Client: My target is the UPF0122 protein FYJ64_05085 from Eubacteriales, possibly just one domain of it.

Target sequence: MNEIAKESLLFDFYGSLLTDKKRRVMELYHEEDLSLAEIAENFGISRAAVHDSLKSAERQLAEYERKLGMVAHMTALRSTCGQALGVVAELAEDCGENPLMQKKLAELRKLLGELERA

Starting 65-residue minibinder: MLSPEERRRFLEERYRWFYNRRRYRIRKYLKVKDEEGPEAREQAAAYLQLIEWAEQQMERTRRLL

Predicted structure:
């Protein structure tokens, strides 16, 4: 999984557990593209303090994931569903114009899609 | 146990959280979508995936409201 995607998902799952200030610093840096200096001006603190706040927030998010594993679980679920959908697609191609088989594969495809999005 | 009003407020905040996350991910995607090379393509794909995830969370939250 791409590092950008992993860090973004950690923030999705656990960002609400951060203090308001840490969460805002994370948002300004990662999503608003402010520099450390710009963030420091906004909060009236040193650039080093902003950097420390970012590192502390990132460490907290990683610790929550280590304990709860919600990102890992979602990633594994989506990976398994994707592989299953690939097998369904292969079977749909291999069974040709068998109407009963095509109907069952369409039903299975729908169920896997629902599971992936649950 | 949350009151109905507290539950609604929580869900509205959660919806807004993912709405803002989606908005920022769209902006990031637009910055890289026209760049060439395998790294730019990987980043664009990652942001599209993150946009879809945020949309799914907004829909799940909306259905609970």
């Amino acid at each position: 999984m791409n590092e950008i995607a992993k860090e973004s998902l950690l923030f999705d799952f656990y960002g609400s557990l951060l203090t308001d200030k840490k969460r805002r610093v994370m948002e300004l840096y990662h999503e608003e593209d402010l520099s450390l200096a710009e963030i420091a001006e906004n909060f009236g603190i040193s650039r080093a303090a902003v950097h420390d706040s970012l590192k502390s927030a990132e460490r907290q998010l990683a610790e929550y994931e280590r304990k709860l594993g919600m990102v890992a679980h979602m990633t594994a679920l989506r990976s398994t569903c994707g592989q299953a959908l690939g097998v369904v697609a292969e079977l749909a191609e291999d069974c040709g114009e068998n109407p009963l088989m095509q109907k069952k594969l369409a039903e299975l495809r729908k169920l896997l899609g629902e599971l992936e999005r649950a | 146990m949350l009151s109905p009003e507290e539950r609604r407020r929580f869900l509205e905040e959660r919806y807004r959280w993912f709405y803002n996350r989606r908005r920022y991910r769209i902006r990031k995607y637009l910055k890289v979508k026209d760049e060439e090379g395998p790294e730019a393509r990987e980043q664009a794909a990652a942001y599209l995936q993150l946009i879809e995830w945020a949309e799914q969370q907004m829909e799940r939250t909306r259905r609970l409201l």

What is the site like?

Consultant: It is mostly helical. The target offers nonpolar side chains such as Ile4, Leu9, Phe11, Phe13 and Met74, acidic ones such as Asp12, Glu27, Glu31 and Glu32, and basic ones such as Arg78 and Arg117. Every structure and binding effect here comes from prediction, with nothing measured.

Client: What does R25L+R60K do, with a mutation in each of the binder's helices?

Consultant: Predicted affinity is lower. Neither the start nor this mutant settles into a reliable pose, so contacts cannot explain the drop. The start remains the best design so far.

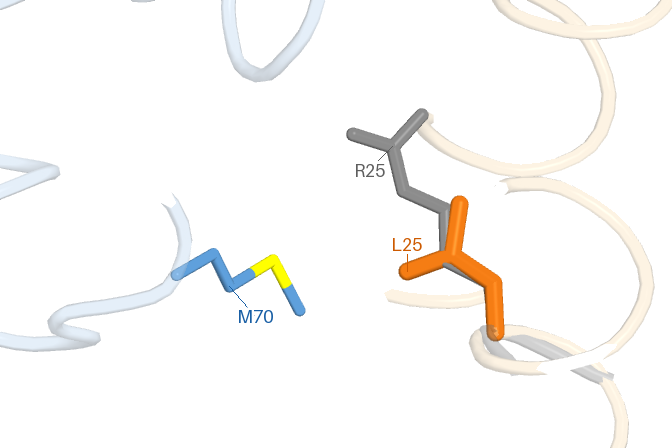
R25L near target Met70, with the old binder laid onto the new pose; in close-ups the old side chain is gray, the new one orange and target residues blue. Throughout, dashed lines are the polar contacts of just the one model drawn; the text goes by what most predictions agree on, which may be fewer bonds.

Client: What about Y24R+E42K?

Consultant: Predicted affinity is about the same. A pose does emerge, in which the binder's Arg24 forms a salt bridge with target Glu32 and its Lys42 grazes target Asn2. With no overall gain, neither mutation is kept.

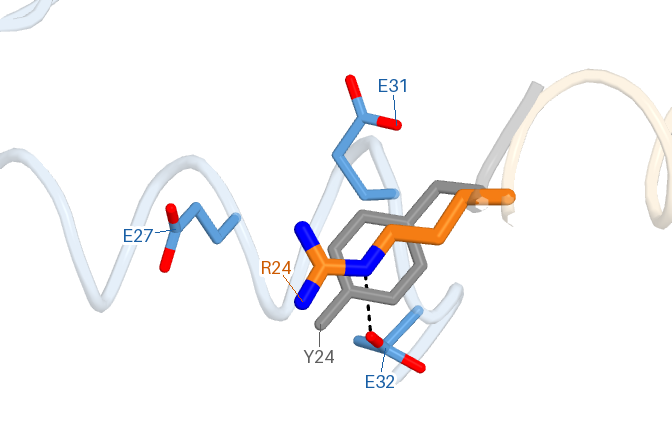
Y24R with target Glu27, Glu31 and Glu32.

Client: And R27P in helix 1?

Consultant: It performs on a par with the start in silico. Proline tends to disrupt helices, and this one makes no lasting contact with the target, but there may be little interface to spoil. It is set aside.

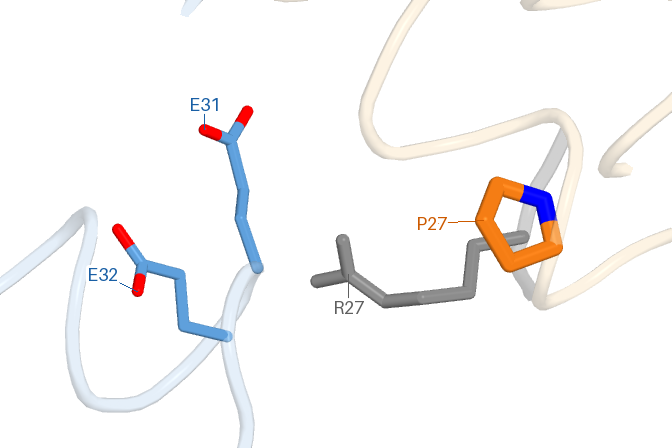
R27P with target Glu31 and Glu32.

Client: How does E42T in helix 2 fare?

Consultant: Predicted affinity is essentially unchanged. The pose is uncertain with either glutamate or the smaller, neutral threonine, so the start stays.

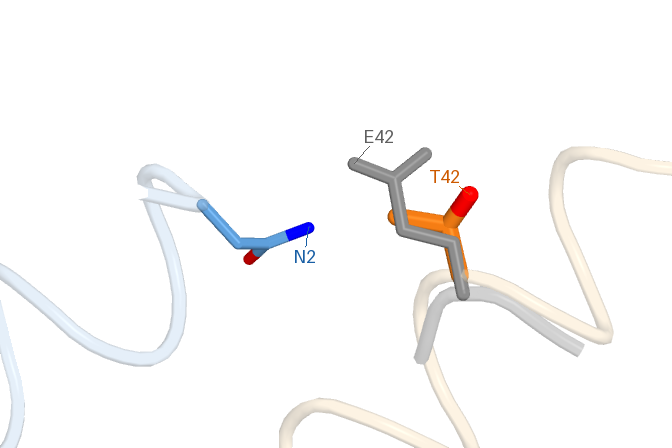
E42T with target Asn2.

Client: What happens with R21F+R25N?

Consultant: That mutant is expected to be a weaker binder. Helix 1 gives up two positive charges, which could matter against the target's acidic residues, but without a dependable pose that is conjecture.

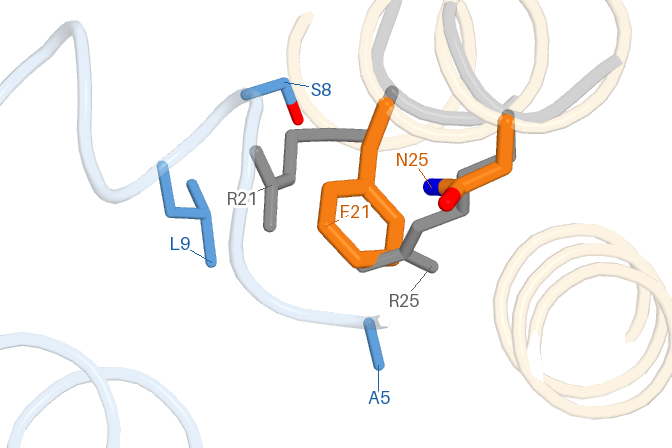
R21F+R25N with target Ala5, Ser8 and Leu9, the old binder laid onto the new pose.

Client: And N20K, also in helix 1?

Consultant: It outperforms the start in silico and becomes the best design so far. A pose is now defined, although the new lysine lies near the target's Arg24, a like charge, which does not explain the gain. Extra positive charge may suit the acidic stretch around target Glu27.

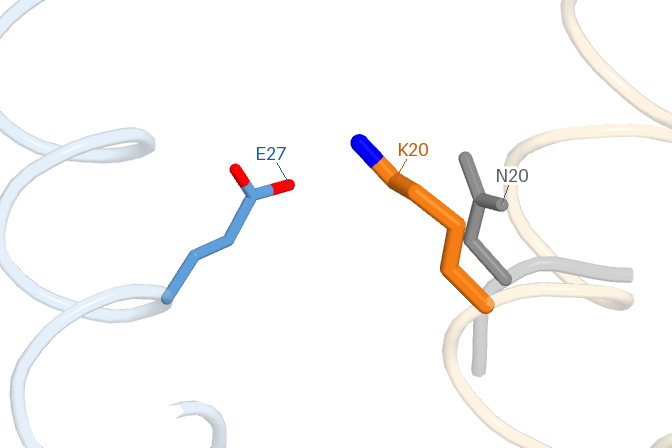
N20K with target Glu27.

Client: What does A46T+W53F+R60M do on top of that?

Consultant: Predicted affinity is much higher, and all three are carried forward. In helix 2, Ala46 only brushed target Asn2, whereas Thr46 hydrogen-bonds to it and packs against Ile4 and Ala5, a fitting role for a side chain with both a hydroxyl and a methyl. Phe53 keeps the tryptophan's contacts with target Leu9, Phe13 and Met74, and rests against Asp12 instead of hydrogen-bonding to it. Met60 loses the arginine's faint touch on target Ala118.

In helix 1, Trp17 and Lys28 gain hydrogen bonds to the target backbone at Asp12 and His30, respectively. No single mutation can be given the credit.

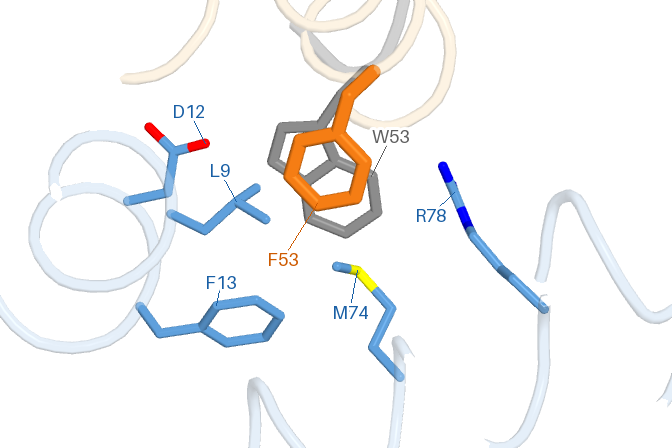
W53F with target Leu9, Asp12, Phe13, Met74 and Arg78.

Client: How about F18W+K20N+F53W?

Consultant: This mutant underperforms the best design so far in silico. Trp18 lies against target Asp12 just as Phe18 did, and Trp53 regains its hydrogen bond to that residue. However, Asn20 loses the salt bridge that Lys20 makes with target Glu27 in the current design, and the binder's Arg21 shifts from Glu27 to Asp12. The binder's Arg63 also comes near target Arg117. Losing the pairing with Glu27 is one plausible cause.

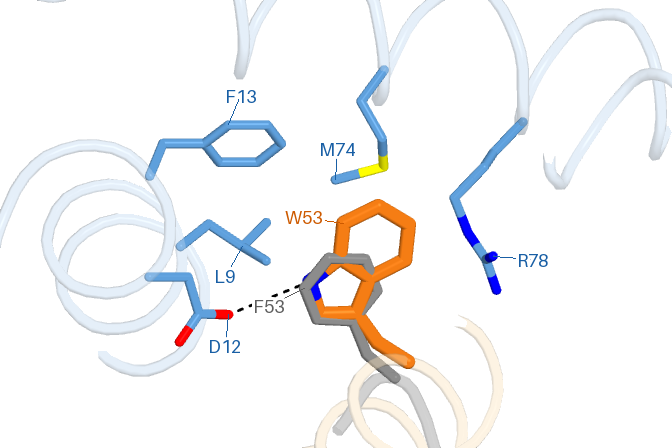
F53W with target Leu9, Asp12, Phe13, Met74 and Arg78.

Client: What does L50F do alone?

Consultant: It is expected to be a far weaker binder. Leu50, in helix 2, nestles against target Ala5, Ser8 and Leu9, and with phenylalanine there is no longer a reliable pose. The ring is probably too bulky for that spot.

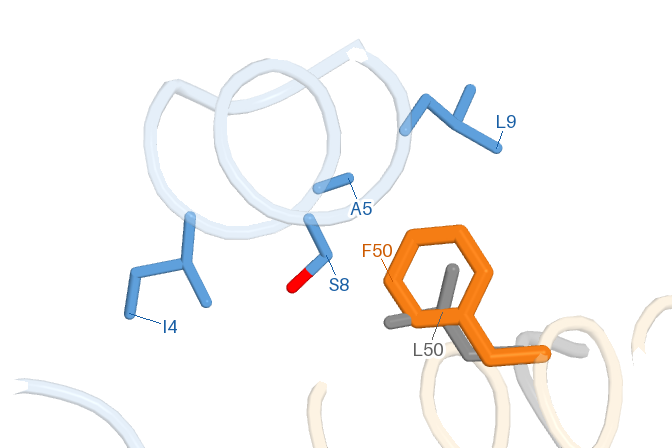
L50F with target Ile4, Ala5, Ser8 and Leu9.

Client: And L50V?

Consultant: Predicted affinity falls sharply. Valine still touches target Ala5 and Ser8 but loses Leu9, presumably for lack of reach. Elsewhere, the binder's Arg25 gains a hydrogen bond to the backbone of target Ser8, and its Lys20 approaches the like-charged target Arg24. Leucine stays.

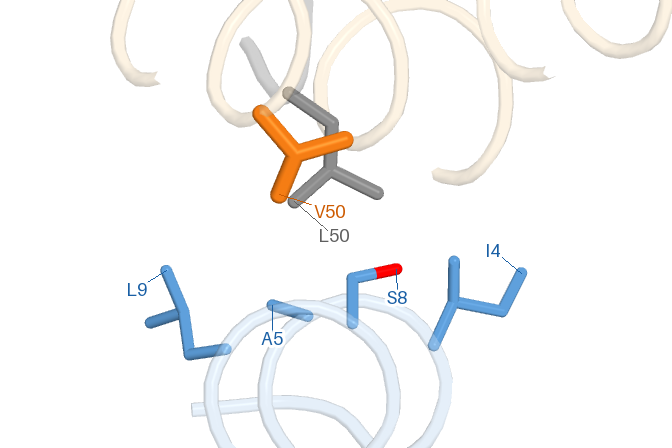
L50V with target Ile4, Ala5, Ser8 and Leu9.

Client: What about K20P+Y24E+F53I?

Consultant: It underperforms by a wide margin in silico, with no trustworthy pose. Proline removes the bridge from Lys20 to target Glu27 and may distort helix 1. Glutamate puts a negative charge where Tyr24 lay against target Glu31, and isoleucine takes away the ring that covered target Leu9, Phe13 and Met74. Any of these could contribute.

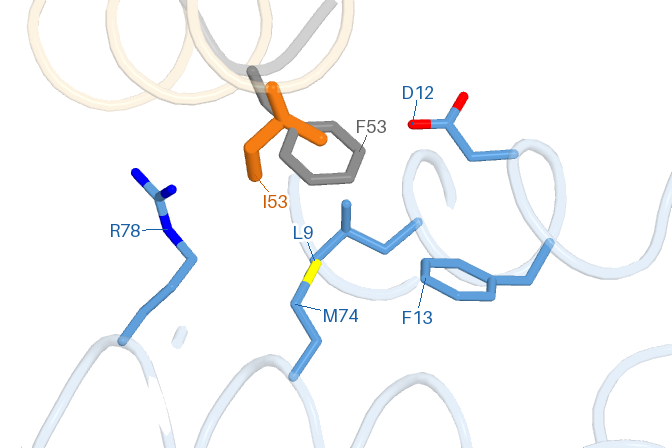
F53I with target Leu9, Asp12, Phe13, Met74 and Arg78.

Client: How does Y24R fare by itself in the current design?

Consultant: Predicted affinity is lower. The arginine keeps the tyrosine's packing against target Glu31 and adds salt bridges with Glu27, Glu31 and Glu32. But the binder's Arg21 leaves Glu27 for Asp12 and Ser8, and its Arg27 loses a hydrogen bond to the backbone of Glu31. The newcomer seems to displace neighbours already serving this acidic patch, so Tyr24 is retained.

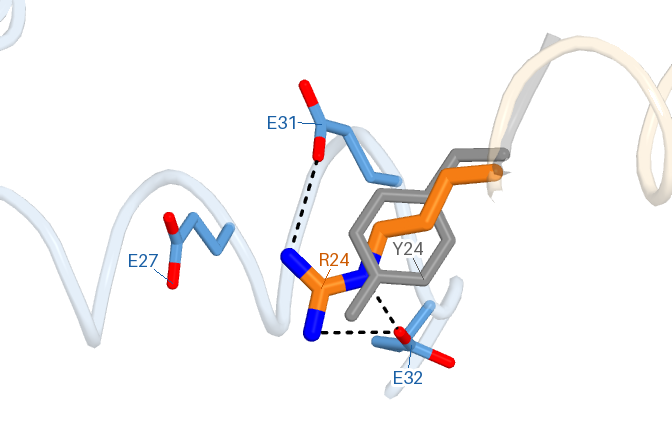
Y24R with target Glu27, Glu31 and Glu32.

Client: And R25Q+Y47H+F53M?

Consultant: That is expected to be a much weaker binder, and its placement becomes uncertain. Glutamine cannot reproduce the salt bridge from Arg25 to target Asp12. Histidine is smaller and more polar than Tyr47, which lay against target Ile4, and methionine replaces the flat ring of Phe53 with a flexible chain. Their effects cannot be separated.

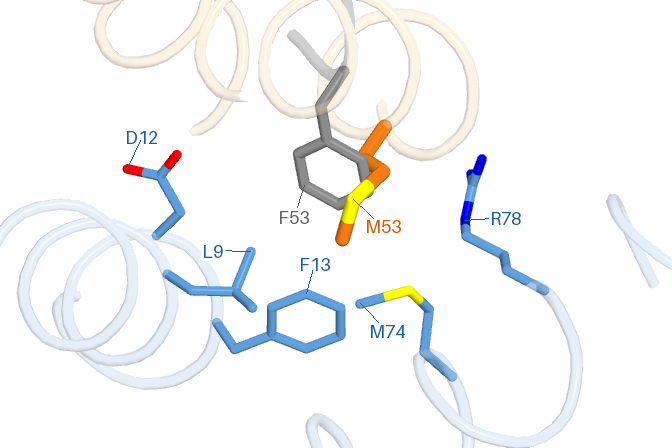
F53M with target Leu9, Asp12, Phe13, Met74 and Arg78.

Client: What does M60K do?

Consultant: It outperforms the best design so far in silico and takes its place. Met60, late in helix 2, had no persistent target contact, and Lys60 only skims target Arg117 and Ala118, which hardly explains the gain. Lysine may simply suit an exposed helical position better.

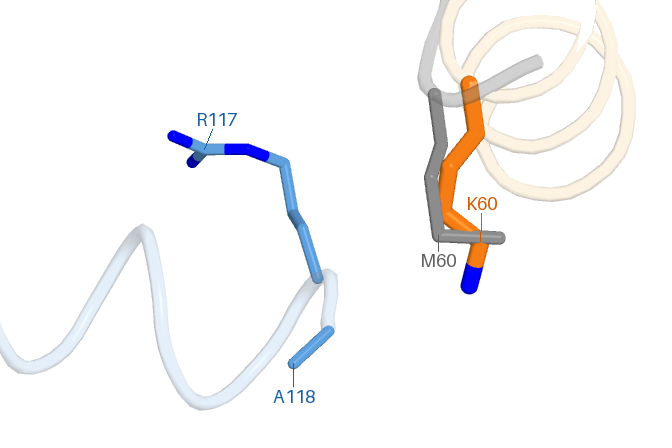
M60K with target Arg117 and Ala118.

Client: How about E12R+T46A+F53W?

Consultant: Predicted affinity is far lower. The binder's position 12 stays clear of the target with either residue. Ala46 gives up the threonine's hydrogen bond to target Asn2 and its packing against Ile4 and Ala5. Trp53 hydrogen-bonds to target Asp12 but lacks the contact Phe53 now has with Arg78. This suggests that Thr46, Phe53 or both matter, although the charge reversal could also play a part.

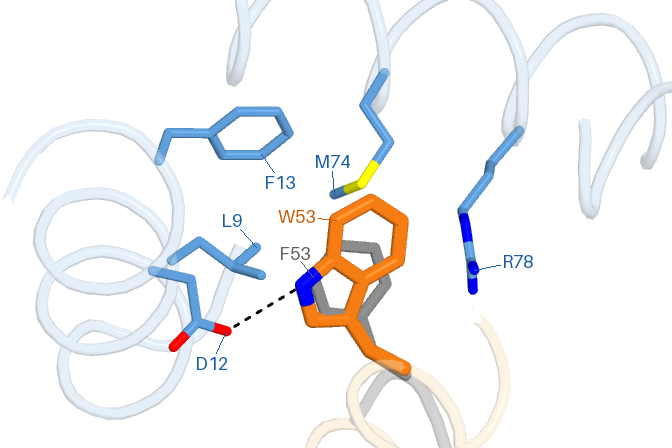
F53W with target Leu9, Asp12, Phe13, Met74 and Arg78.

Client: And L50I?

Consultant: The mutant underperforms heavily in silico. Like valine, isoleucine touches target Ala5 and Ser8 but misses Leu9, and the binder's Phe53 and Gln56 both lose hold of target Arg78. Isoleucine is the same size as leucine but branches closer to the backbone, so shape appears to be what counts here.

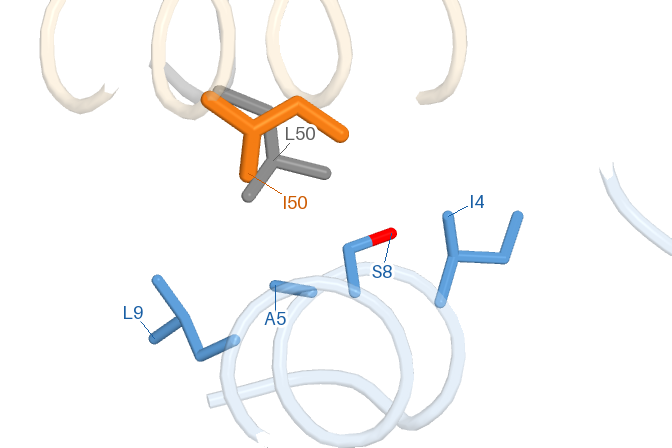
L50I with target Ile4, Ala5, Ser8 and Leu9.

Client: What happens with R21Y+Y24W?

Consultant: A far weaker binder is expected, with no well-defined pose. Arg21 lay against target Phe11 and Glu31 while forming salt bridges with Glu27 and Glu31. Tyrosine cannot supply that charge, and tryptophan adds bulk where Tyr24 met Glu31. Either change might unseat helix 1.

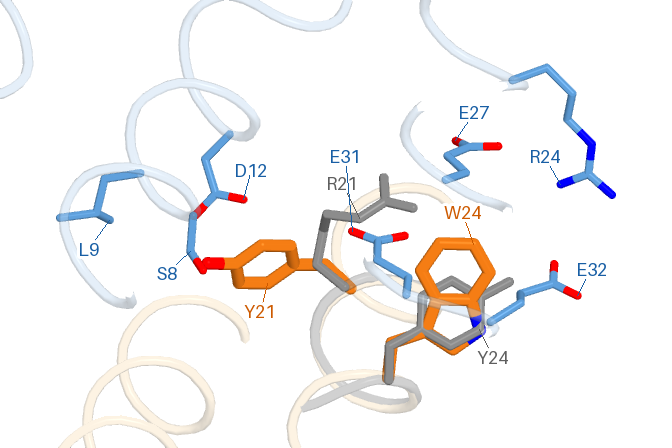
R21Y+Y24W laid onto the earlier design's pose, with target residues including Asp12, Glu27, Glu31 and Glu32.

Client: What about W17L+R25Y+Q43V?

Consultant: Predicted affinity drops steeply, and the pose is again unresolved. Trp17 packed against target Phe11, Gly15 and Arg23 and hydrogen-bonded to the backbone of Asp12, whereas leucine has neither its broad ring nor a side-chain donor. Tyr25 forfeits the arginine's salt bridge with target Asp12, and Val43 shortens a side chain that touched target Ile4. Which matters most is unclear.

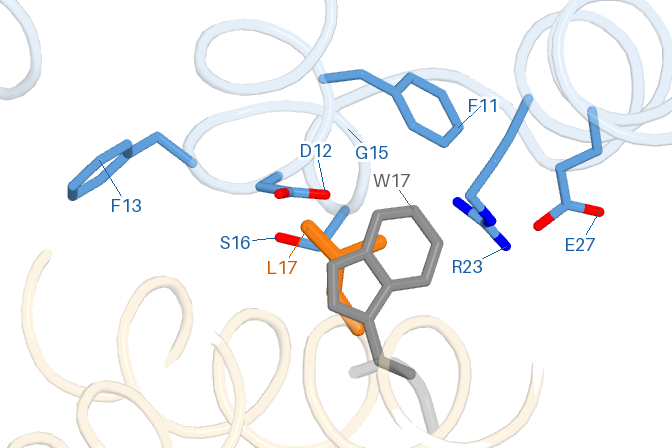
W17L with target residues including Phe11, Asp12, Gly15 and Arg23.

Client: And L48A+Q56E?

Consultant: This mutant is expected to be a stronger binder, and both mutations are kept. Position 48 in helix 2 makes no steady target contact before or after. Glu56 turns the glutamine's hydrogen bond to target Arg78 into a salt bridge and still lies against Arg117. An acid suits that basic corner and is the likelier cause, though it is not tested alone.

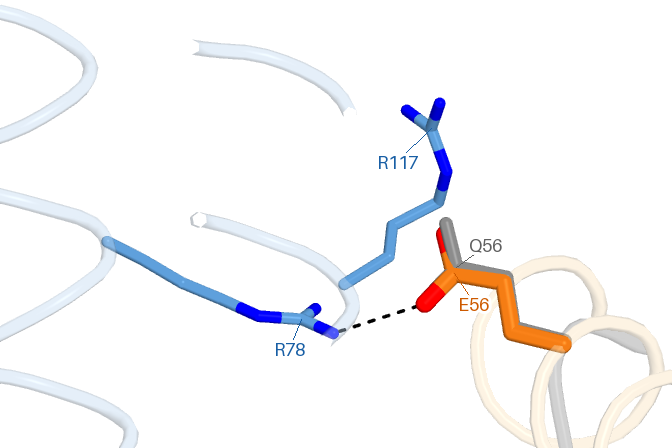
Q56E with target Arg78 and Arg117.

Client: Which design is best overall?

Consultant: That one, which differs from the start by N20K+A46T+L48A+W53F+Q56E+R60K. Its predicted affinity is far higher than the start's, and its interface is modelled with confidence.

Final sequence: MLSPEERRRFLEERYRWFYKRRRYRIRKYLKVKDEEGPEAREQAATYAQLIEFAEEQMEKTRRLL

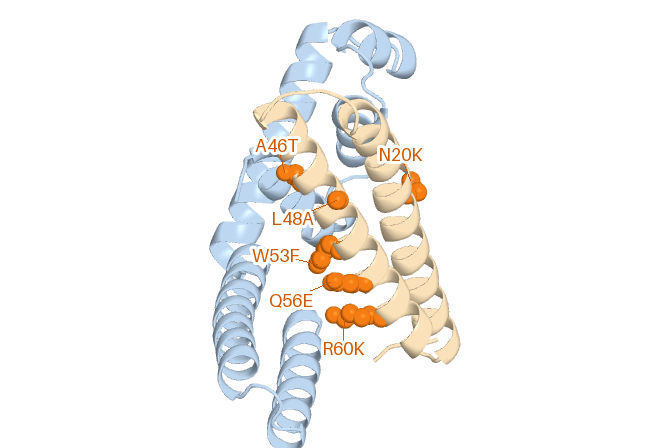
The whole final complex, with the target pale blue, the binder pale orange and the side chains that differ from the start as orange spheres.

Client: So what does this target want from a binder?

Consultant: The predictions favor a basic helix 1 facing the target's acids. The binder's Lys20 pairs with Glu27, Arg21 with Glu27 and Glu31, Arg25 with Asp12, Arg27 with Glu32, and Lys28 and Lys31 with Asp33. Aromatic residues fill in between, with Trp17 against target Phe11 and Gly15, Phe18 against Asp12 and Tyr24 against Glu31.

On helix 2, they favor closely fitted packing with polar ends. The clearest preference is leucine at 50, reaching target Leu9. Beside it, Phe53 covers target Leu9, Phe13 and Met74, and Tyr47 meets Ile4. At one end, Thr46 and Glu42 hydrogen-bond to target Asn2; at the other, Glu56 pairs with target Arg78, and lysine is preferred to methionine at 60. Apart from the choices at 20, 24, 50 and 60, these preferences rest largely on modelled contacts and combined mutations.

The predictions argue against an aromatic or beta-branched residue at 50 and an extra arginine at 24. They also disfavor the combinations that replace Phe53 or strip the positive charge from 20, 21 or 25. A new salt bridge may be a poor trade if it pushes existing ones aside.